# An antibody Fv against ribosome hibernation promoting factor

Target, ribosome hibernation promoting factor from Verrucomicrobiota: MNGQINITGINLELTEALKNYVNEKAAKLFEHNDRIIRANFDLEYIPTKAPEQSFVAKSTIEIAGPNIVLSVTSADLYKSIDELMDKLIRQIRRAHRLEKEKRNHPQDIDIGDDIPKTK

Starting Fv, numbered sequentially along each chain: VH: EVHLVESGGALVKPGGSLKLSCAASGFTFSRAHMSWVRQTPDKRLEWVATINHDGNRKYYPDSVKGQFTISRDNAKNTLYLQMSSLKSEDTAMYYCSILGQDDDGYWGQGTSVTVSS VL: DVLMTQTPLSLPVSLGDQASISCKSSQSLLALDGNTYLEWYLQKPGQSPKLLVYKVSNRASGVPDRFSGSGSGTDFTLKISRVEAEDLGTYYCFQGLYLPLAFGGGTKLEIK

Predicted complex (target, then binder):
């Protein structure tokens, strides 16, 4: 089963509209990389932070390999989500290309092998 | 220098209404969120409202939700608190504050509201 | 709602003593941005509260270095290394992360 999306909020009402927005944007992440296991999104409003940085959108993408963890802050929750998703898509596509290149070149060269000295 | 000056506190009867003002200077008012905090006679501090910098988001505790309305006029550098259906437990010193914004945590001197029959 | 519990309620001291005030929150004040939103205020008699410490341990401008804040998660402490007469008043902790925002009940620092 591909992909599980979890959404949590702090100081925010998780309306159906907001959940649908995150789910639609996150679905594109799974299209670009089939090794994603789970996408976790944490949304937070920090009422005592400067207005320009008061909405946090954070993701933890559980993927075969190292997790991808990103966060974005801005003055608006939807803006933070949009910027987060744009950054995530770029990193997830890069991770997919690197994993595809590793599968196409299965030989592994250890650093202990003969490394020629150059002059 | 940051200055916050509250006004409009009065003695009112239960069920009455009152509007508080806070004149702000010494900082870019339109870029700061603003709060009202009250101090009851037992010296406890209670947060009662926050409004973001452009006025489109307002937050209240359940104790005053539907009773108090925070607003701001960025052209006049002024913060407001409209209070209605006042009760004896609303008796307090009311402070205007740039609450919790790091080193910018300034408070005014307060304006006194007494609700008594 | 986050409960903020201060101890002691009253702290009698002699000038020059060290003083220590505790504040405990009912849940962690660590936010997703990596900051902990715990502040300390001093209200001197007849005055409004003034900021002493923000984000646990950062002294506000003009606050003497005899004041230090520490702690993490749910347990926080304000220490005054050598109490001076100008330090007398009521100290409040404040959490700025969870709505509704909340203050501790206060600790009155007074001369013995």

Every structure and binding effect described here was computed, not measured.

## CDR-L3 and its neighbours

Trial 1 made the substitution VL G96S, and the variant's interface was predicted to bind far worse. The glycine had hydrogen-bonded to target T48 through its backbone. Serine kept that bond and set its side chain against T48, while VL F94 lost contact with the threonine and VH G100 gained a backbone bond to it. In this setting even a small side chain may have crowded T48. The starting design remained the baseline.

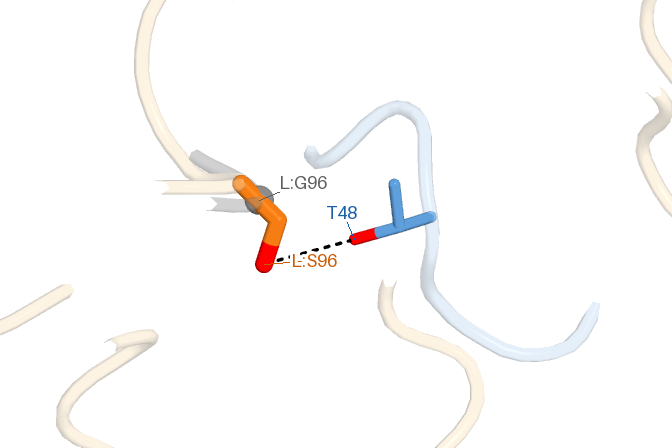
VL G96S and target T48, with the old side chain in gray, the new one in orange and the target in blue. Throughout, dashed lines are the polar contacts of just the one model drawn; the discussion ignores those that don't recur across predictions.

Carrying VH L99V and VL L32F/L97I, the binder in trial 2 formed a much weaker predicted interaction than the baseline. VL L32 had lain against target D42, E44, V56 and K58; phenylalanine left V56 and reached I10 and L43. VL I97 kept the backbone bond to target N11 but shifted from I46 to E44, and VL D33 also left I46. VH position 99 only grazed target T48 with either residue. Less hydrophobic cover for I46, or a bulky ring among charged residues, could explain the loss. None of the three was kept.

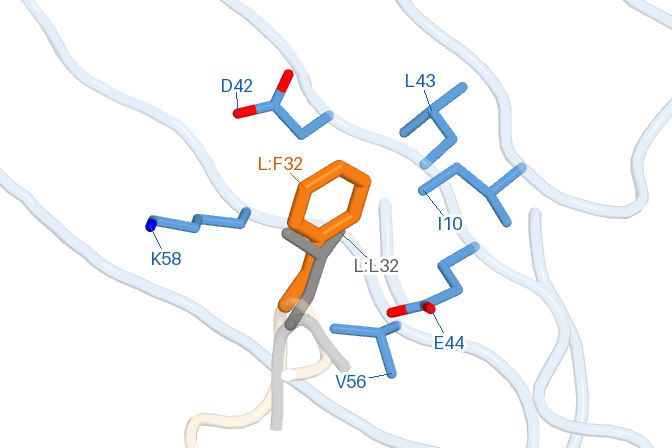
VL L32F with target I10, D42, L43, E44, V56 and K58.

## CDR-H1 and CDR-L1

Under VH H33S and VL A31S/L99I, in trial 3, the computed affinity moved upward. VH H33 had bonded to the backbone of target K49 and rested on P51. The shorter serine bonded to the backbone of P47 and touched T48. VL S31 supplied a hydroxyl bond to target E44, which alanine could not offer, and VL I99 preserved the leucine's contacts with N11 and P47.

Nearby, VH R57 met target Y45, VH Y59 met P47 and VH G100 bonded to T48, although VL D33 lost its salt bridge to K49. A closer fit along this stretch of the target probably outweighed that loss, but no single substitution could be credited. All three entered the baseline.

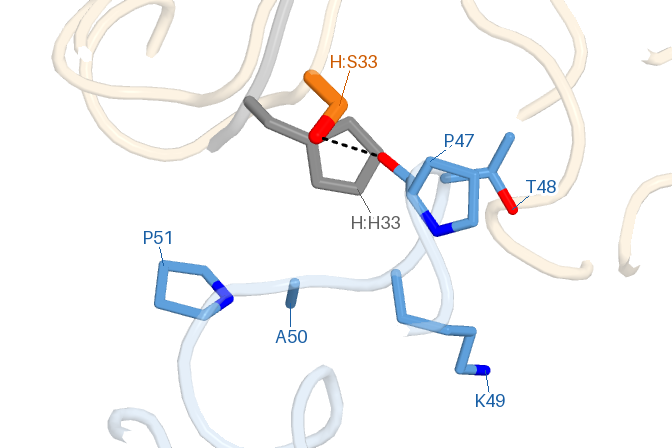
VH H33S with target P47, T48, K49, A50 and P51.

In trial 4, the variant with VH R31I and VL S31V was predicted to lose much of its affinity. It could not be placed reliably on the target, so its contacts were unknown. VH R31 had only brushed target A50, P51 and E52, while VL S31 had bonded to E44. Both substitutions put hydrophobic, branched side chains near glutamates, a plausible liability. The baseline stood.

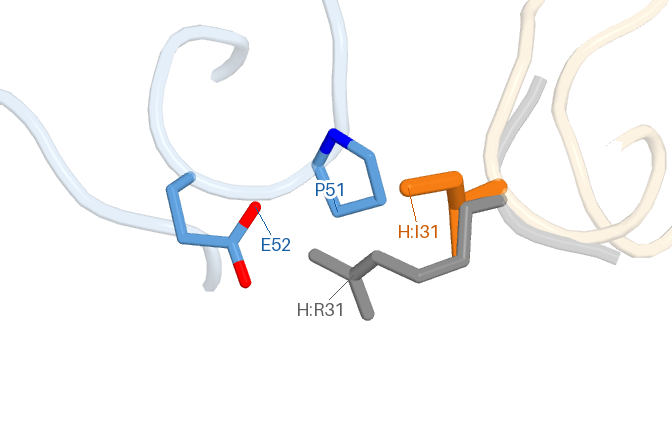
VH R31I with target P51 and E52.

## CDR-H3 and CDR-L3

Given VH Q101N and VL G96S in trial 5, the binder was expected to bind the target better. VH Q101 had leaned on target T48 and bonded to its backbone; asparagine, one methylene shorter, bonded to the backbone of A50 instead. VL S96 only skimmed I46, P47 and T48. VH T50 gained contact with target P47, VL D33 reached V56, and VL K55 no longer sat close to the like-charged K49.

The serine that had been costly in trial 1 was thus compatible with a gain here. The shorter amide or the trial 3 substitutions may have made room for it around target T48. Both substitutions were carried forward.

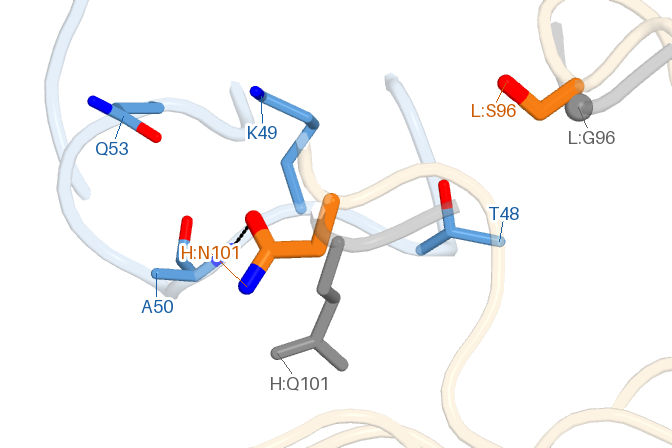
VH Q101N and VL G96S with target T48, K49, A50 and Q53.

For the VH G100W/N101Q variant of trial 6, the modelled interface bound far worse. Tryptophan traded the glycine's backbone bond to target T48 for contact with K49 and A50, and the restored glutamine left A50 to bond with T48. VH S33 lost T48, VH T50 and VH Y59 lost P47, and VL K55 again approached K49. VL S96 pressed on T48, as in trial 1. The added bulk seemed to have displaced the target loop from its seat, and the pair was dropped.

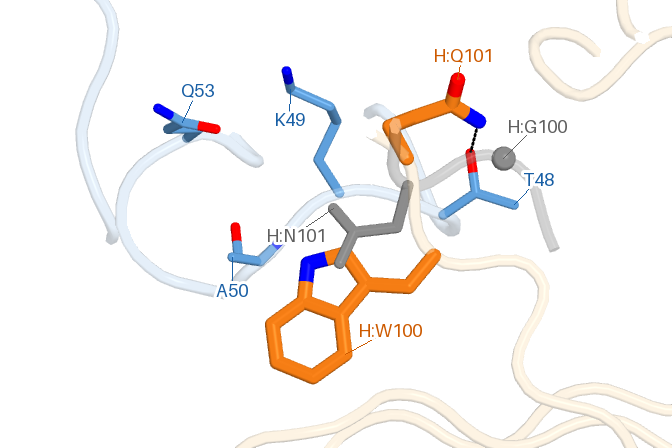
VH G100W/N101Q with target T48, K49, A50 and Q53.

## CDR-H2 and the light-chain loops

With VH Y59F and VL L97P, trial 7 gave a predicted interaction that roughly matched the baseline's. Phenylalanine lay against target Y45 and P47 just as tyrosine had, suggesting that the ring mattered more than the hydroxyl. Proline kept the backbone bond to target N11 but gave up the leucine's contact with E44. VL L32 gained target I10 and VL Y37 lost I46, so small effects may have cancelled. Neither substitution was adopted.

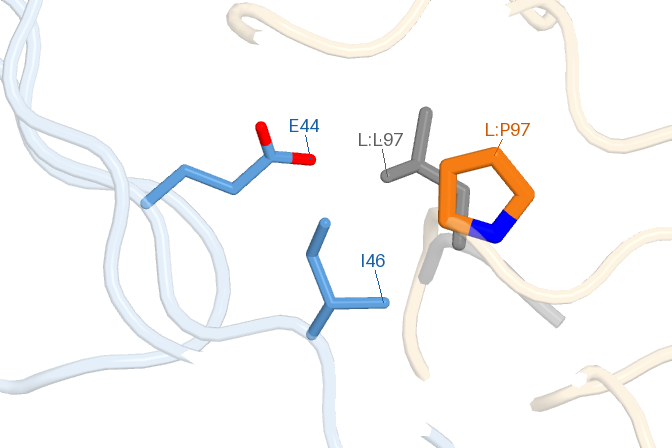
VL L97P with target E44 and I46.

Under VL L32G alone, in trial 8, the predicted affinity rose. Leucine had touched target D42, L43, E44, V56 and K58. Glycine surrendered that packing, kept the backbone bond to E44 and added another to S71, while VL L97 settled against I10 and I46. The leucine had covered a largely charged patch, and removing it probably let the loop backbone approach the target's strands more closely. This became the baseline.

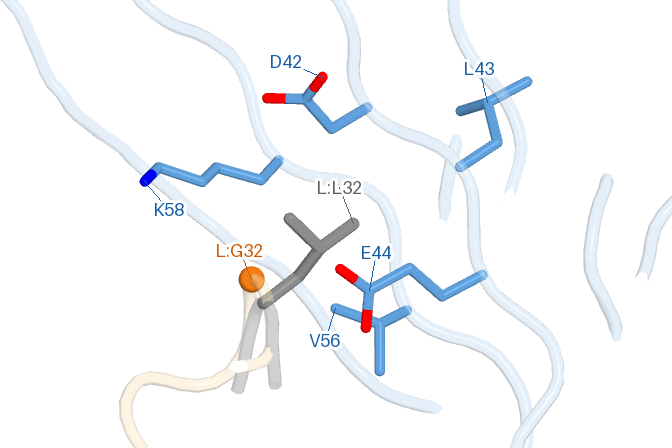
VL L32G with target D42, L43, E44, V56 and K58.

The trial 9 variant, VH S33I/D102E with VL D33F, lost a great deal of predicted affinity. No dependable bound arrangement emerged. Isoleucine removed the hydroxyl that VH S33 had offered the backbone of target P47, glutamate lengthened the salt-bridge partner of K49, and phenylalanine put a ring where VL D33 had touched V56. Each added size, so crowding was possible, but the cause stayed unresolved. All were discarded.

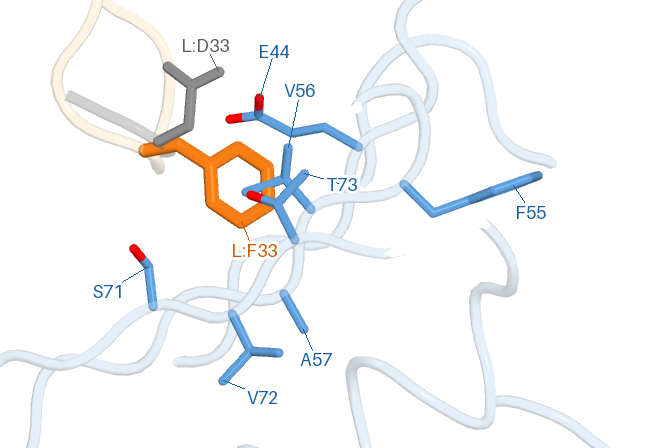
VL D33F, with the variant laid onto the earlier design's pose, beside target E44, F55, V56, A57, S71, V72 and T73.

Given VL Y37L in trial 10, the binder was expected to bind about as well as before. Tyrosine had touched target I46 and K49. Leucine held only I46, and VL L97 slipped off that residue. An aliphatic side chain apparently sufficed here, and the ring's contact with K49 seemed dispensable. The baseline kept its tyrosine.

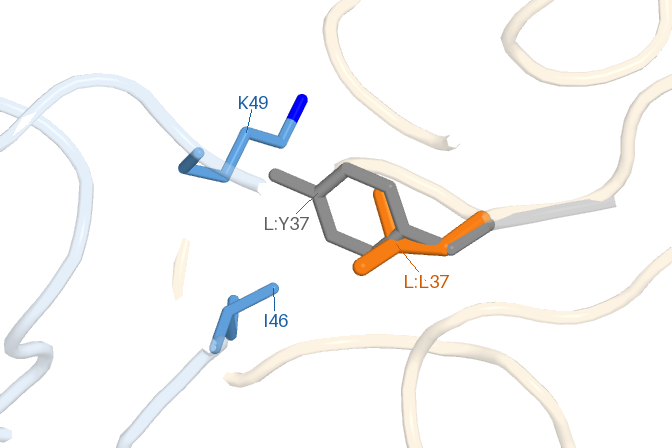
VL Y37L with target I46 and K49.

For VH A32D with VL S31A/G32L, in trial 11, the interface was predicted to bind much worse. The light-chain substitutions restored starting residues: alanine lost the hydrogen bond to target E44, and leucine regained its broad packing but lost the backbone bond to S71. VL L97 left target I10, and VH T50 left P47. VH position 32 made no lasting contact before or after. The result agreed with trial 8, although the missing hydroxyl or the new charge could also have contributed. The baseline was unchanged.

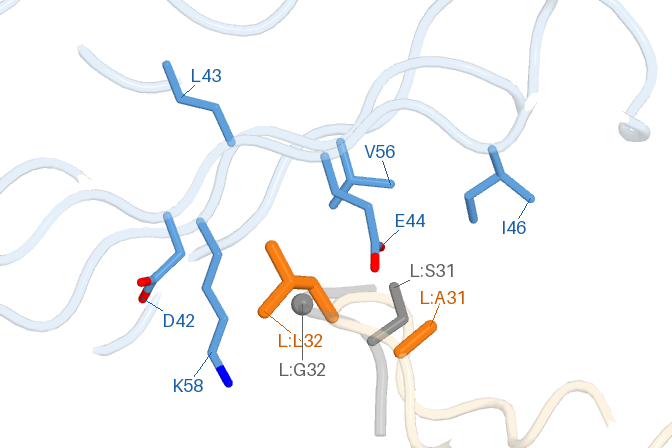
VL S31A/G32L with target D42, L43, E44, I46, V56 and K58.

## Both chains across the interface

Carrying VH H53F and VL Y37L/I99A in trial 12, the binder formed a far weaker modelled interaction than the baseline. All three positions changed partners on the target: VH position 53 moved from P51 to D76, VL position 37 from I46 and K49 to Q53, and VL position 99 from N11 and P47 to a backbone bond with T48. This suggested that the whole Fv had shifted. Since VL Y37L alone had been neutral, suspicion fell on the other two, with alanine perhaps too small to anchor against P47. The set was not kept.

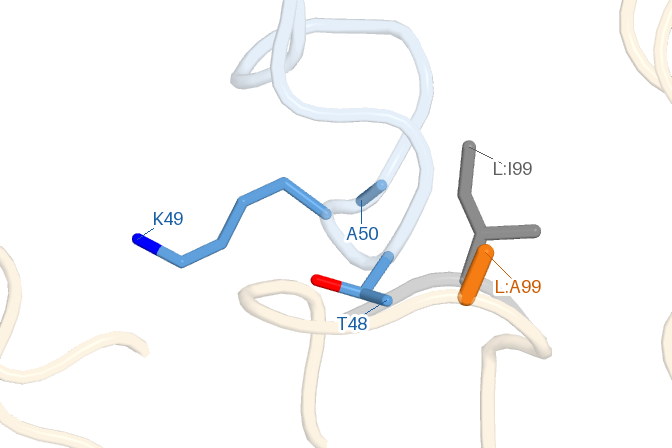
VL I99A, with the old binder laid onto the new pose, beside target T48, K49 and A50.

Under VH D102T and VL G32R/Y37F, in trial 13, the computed affinity fell sharply. Threonine abolished the salt bridge to target K49, while VL F37 kept the tyrosine's contacts. Arginine formed salt bridges with target D42 and E44, but lay against the positive K58 and lost the backbone bond to S71. VH T50, VH G100 and VL L97 lost their contacts with target P47, T48 and I10, respectively. The new charge pairs apparently could not repay these losses, and the baseline stayed.

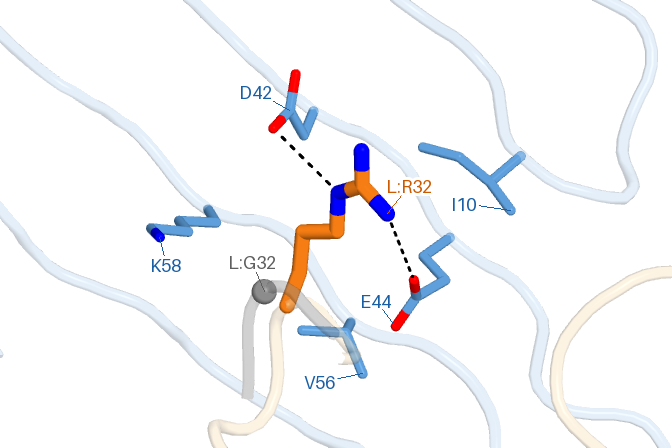
VL G32R with target I10, D42, E44, V56 and K58.

In trial 14, the variant with VH H53Y/L99R and VL Y98M suffered a large predicted loss of affinity. Its position on the target was too uncertain to assign contacts. VH H53 had rested on target P51 and VL Y98 on I10, while VH L99 had scarcely reached T48. A larger ring, an added positive charge or the loss of aromatic packing could each have been responsible. None was retained.

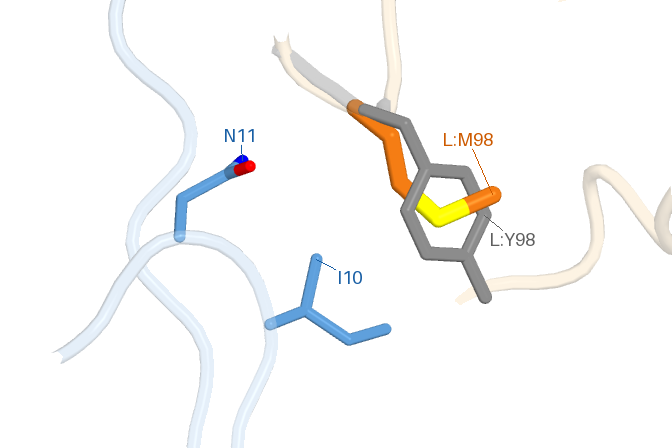
VL Y98M, with the variant laid onto the earlier design's pose, beside target I10 and N11.

## What the target wants from a binder

The best design came from trial 8 and carried VH H33S/Q101N and VL A31S/L32G/G96S/L99I. It was predicted to bind far better than the start, with a confidently modelled interface.

Final Fv: VH: EVHLVESGGALVKPGGSLKLSCAASGFTFSRASMSWVRQTPDKRLEWVATINHDGNRKYYPDSVKGQFTISRDNAKNTLYLQMSSLKSEDTAMYYCSILGNDDDGYWGQGTSVTVSS VL: DVLMTQTPLSLPVSLGDQASISCKSSQSLLSGDGNTYLEWYLQKPGQSPKLLVYKVSNRASGVPDRFSGSGSGTDFTLKISRVEAEDLGTYYCFQSLYIPLAFGGGTKLEIK

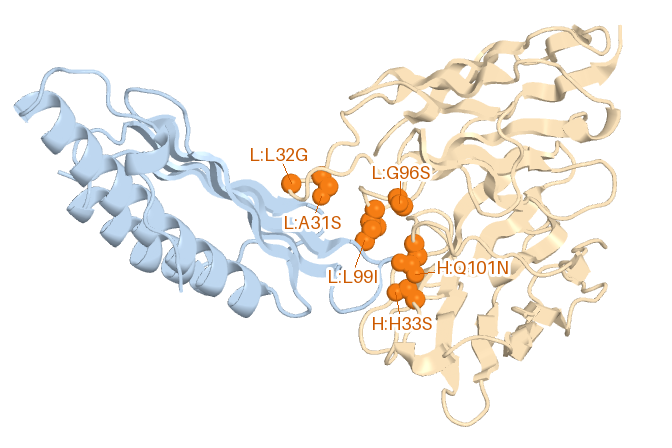
The whole final complex, with the target in pale blue, the binder in pale orange and side chains that differ from the start as orange spheres.

Around the target's P47–K49 loop, the predictions favored small, mostly polar residues. VH S33 bonded to the backbone of P47, VH G100 bonded to T48, and VH D102 paired with K49. VL S96 was accepted alongside VH N101, though not in the starting design. Farther along, VH H53 rested on target P51 and VH R31 formed a salt bridge with E52.

On the target's strands, they favored hydrogen bonds over bulk: serine at VL position 31 for E44, and glycine at VL position 32, whose backbone reached E44 and S71. That glycine was the only gain traced to a single substitution.

Larger side chains suited the target's hydrophobic residues. VH Y59 covered Y45 and P47, VH R57 lay on Y45 and F55, VL L97 and VL Y98 met I10, and VL Y37 met I46. VL I99 rested on P47 and, like VL L97, bonded to N11 through its backbone. Phenylalanine at VH position 59, proline at VL position 97 and leucine at VL position 37 appeared tolerable.

The predictions argued against bulk at VL position 32 and, less directly because those substitutions came in groups, against enlarging VH S33 or VH G100, shrinking VL I99, or removing the partners of target E44 and K49.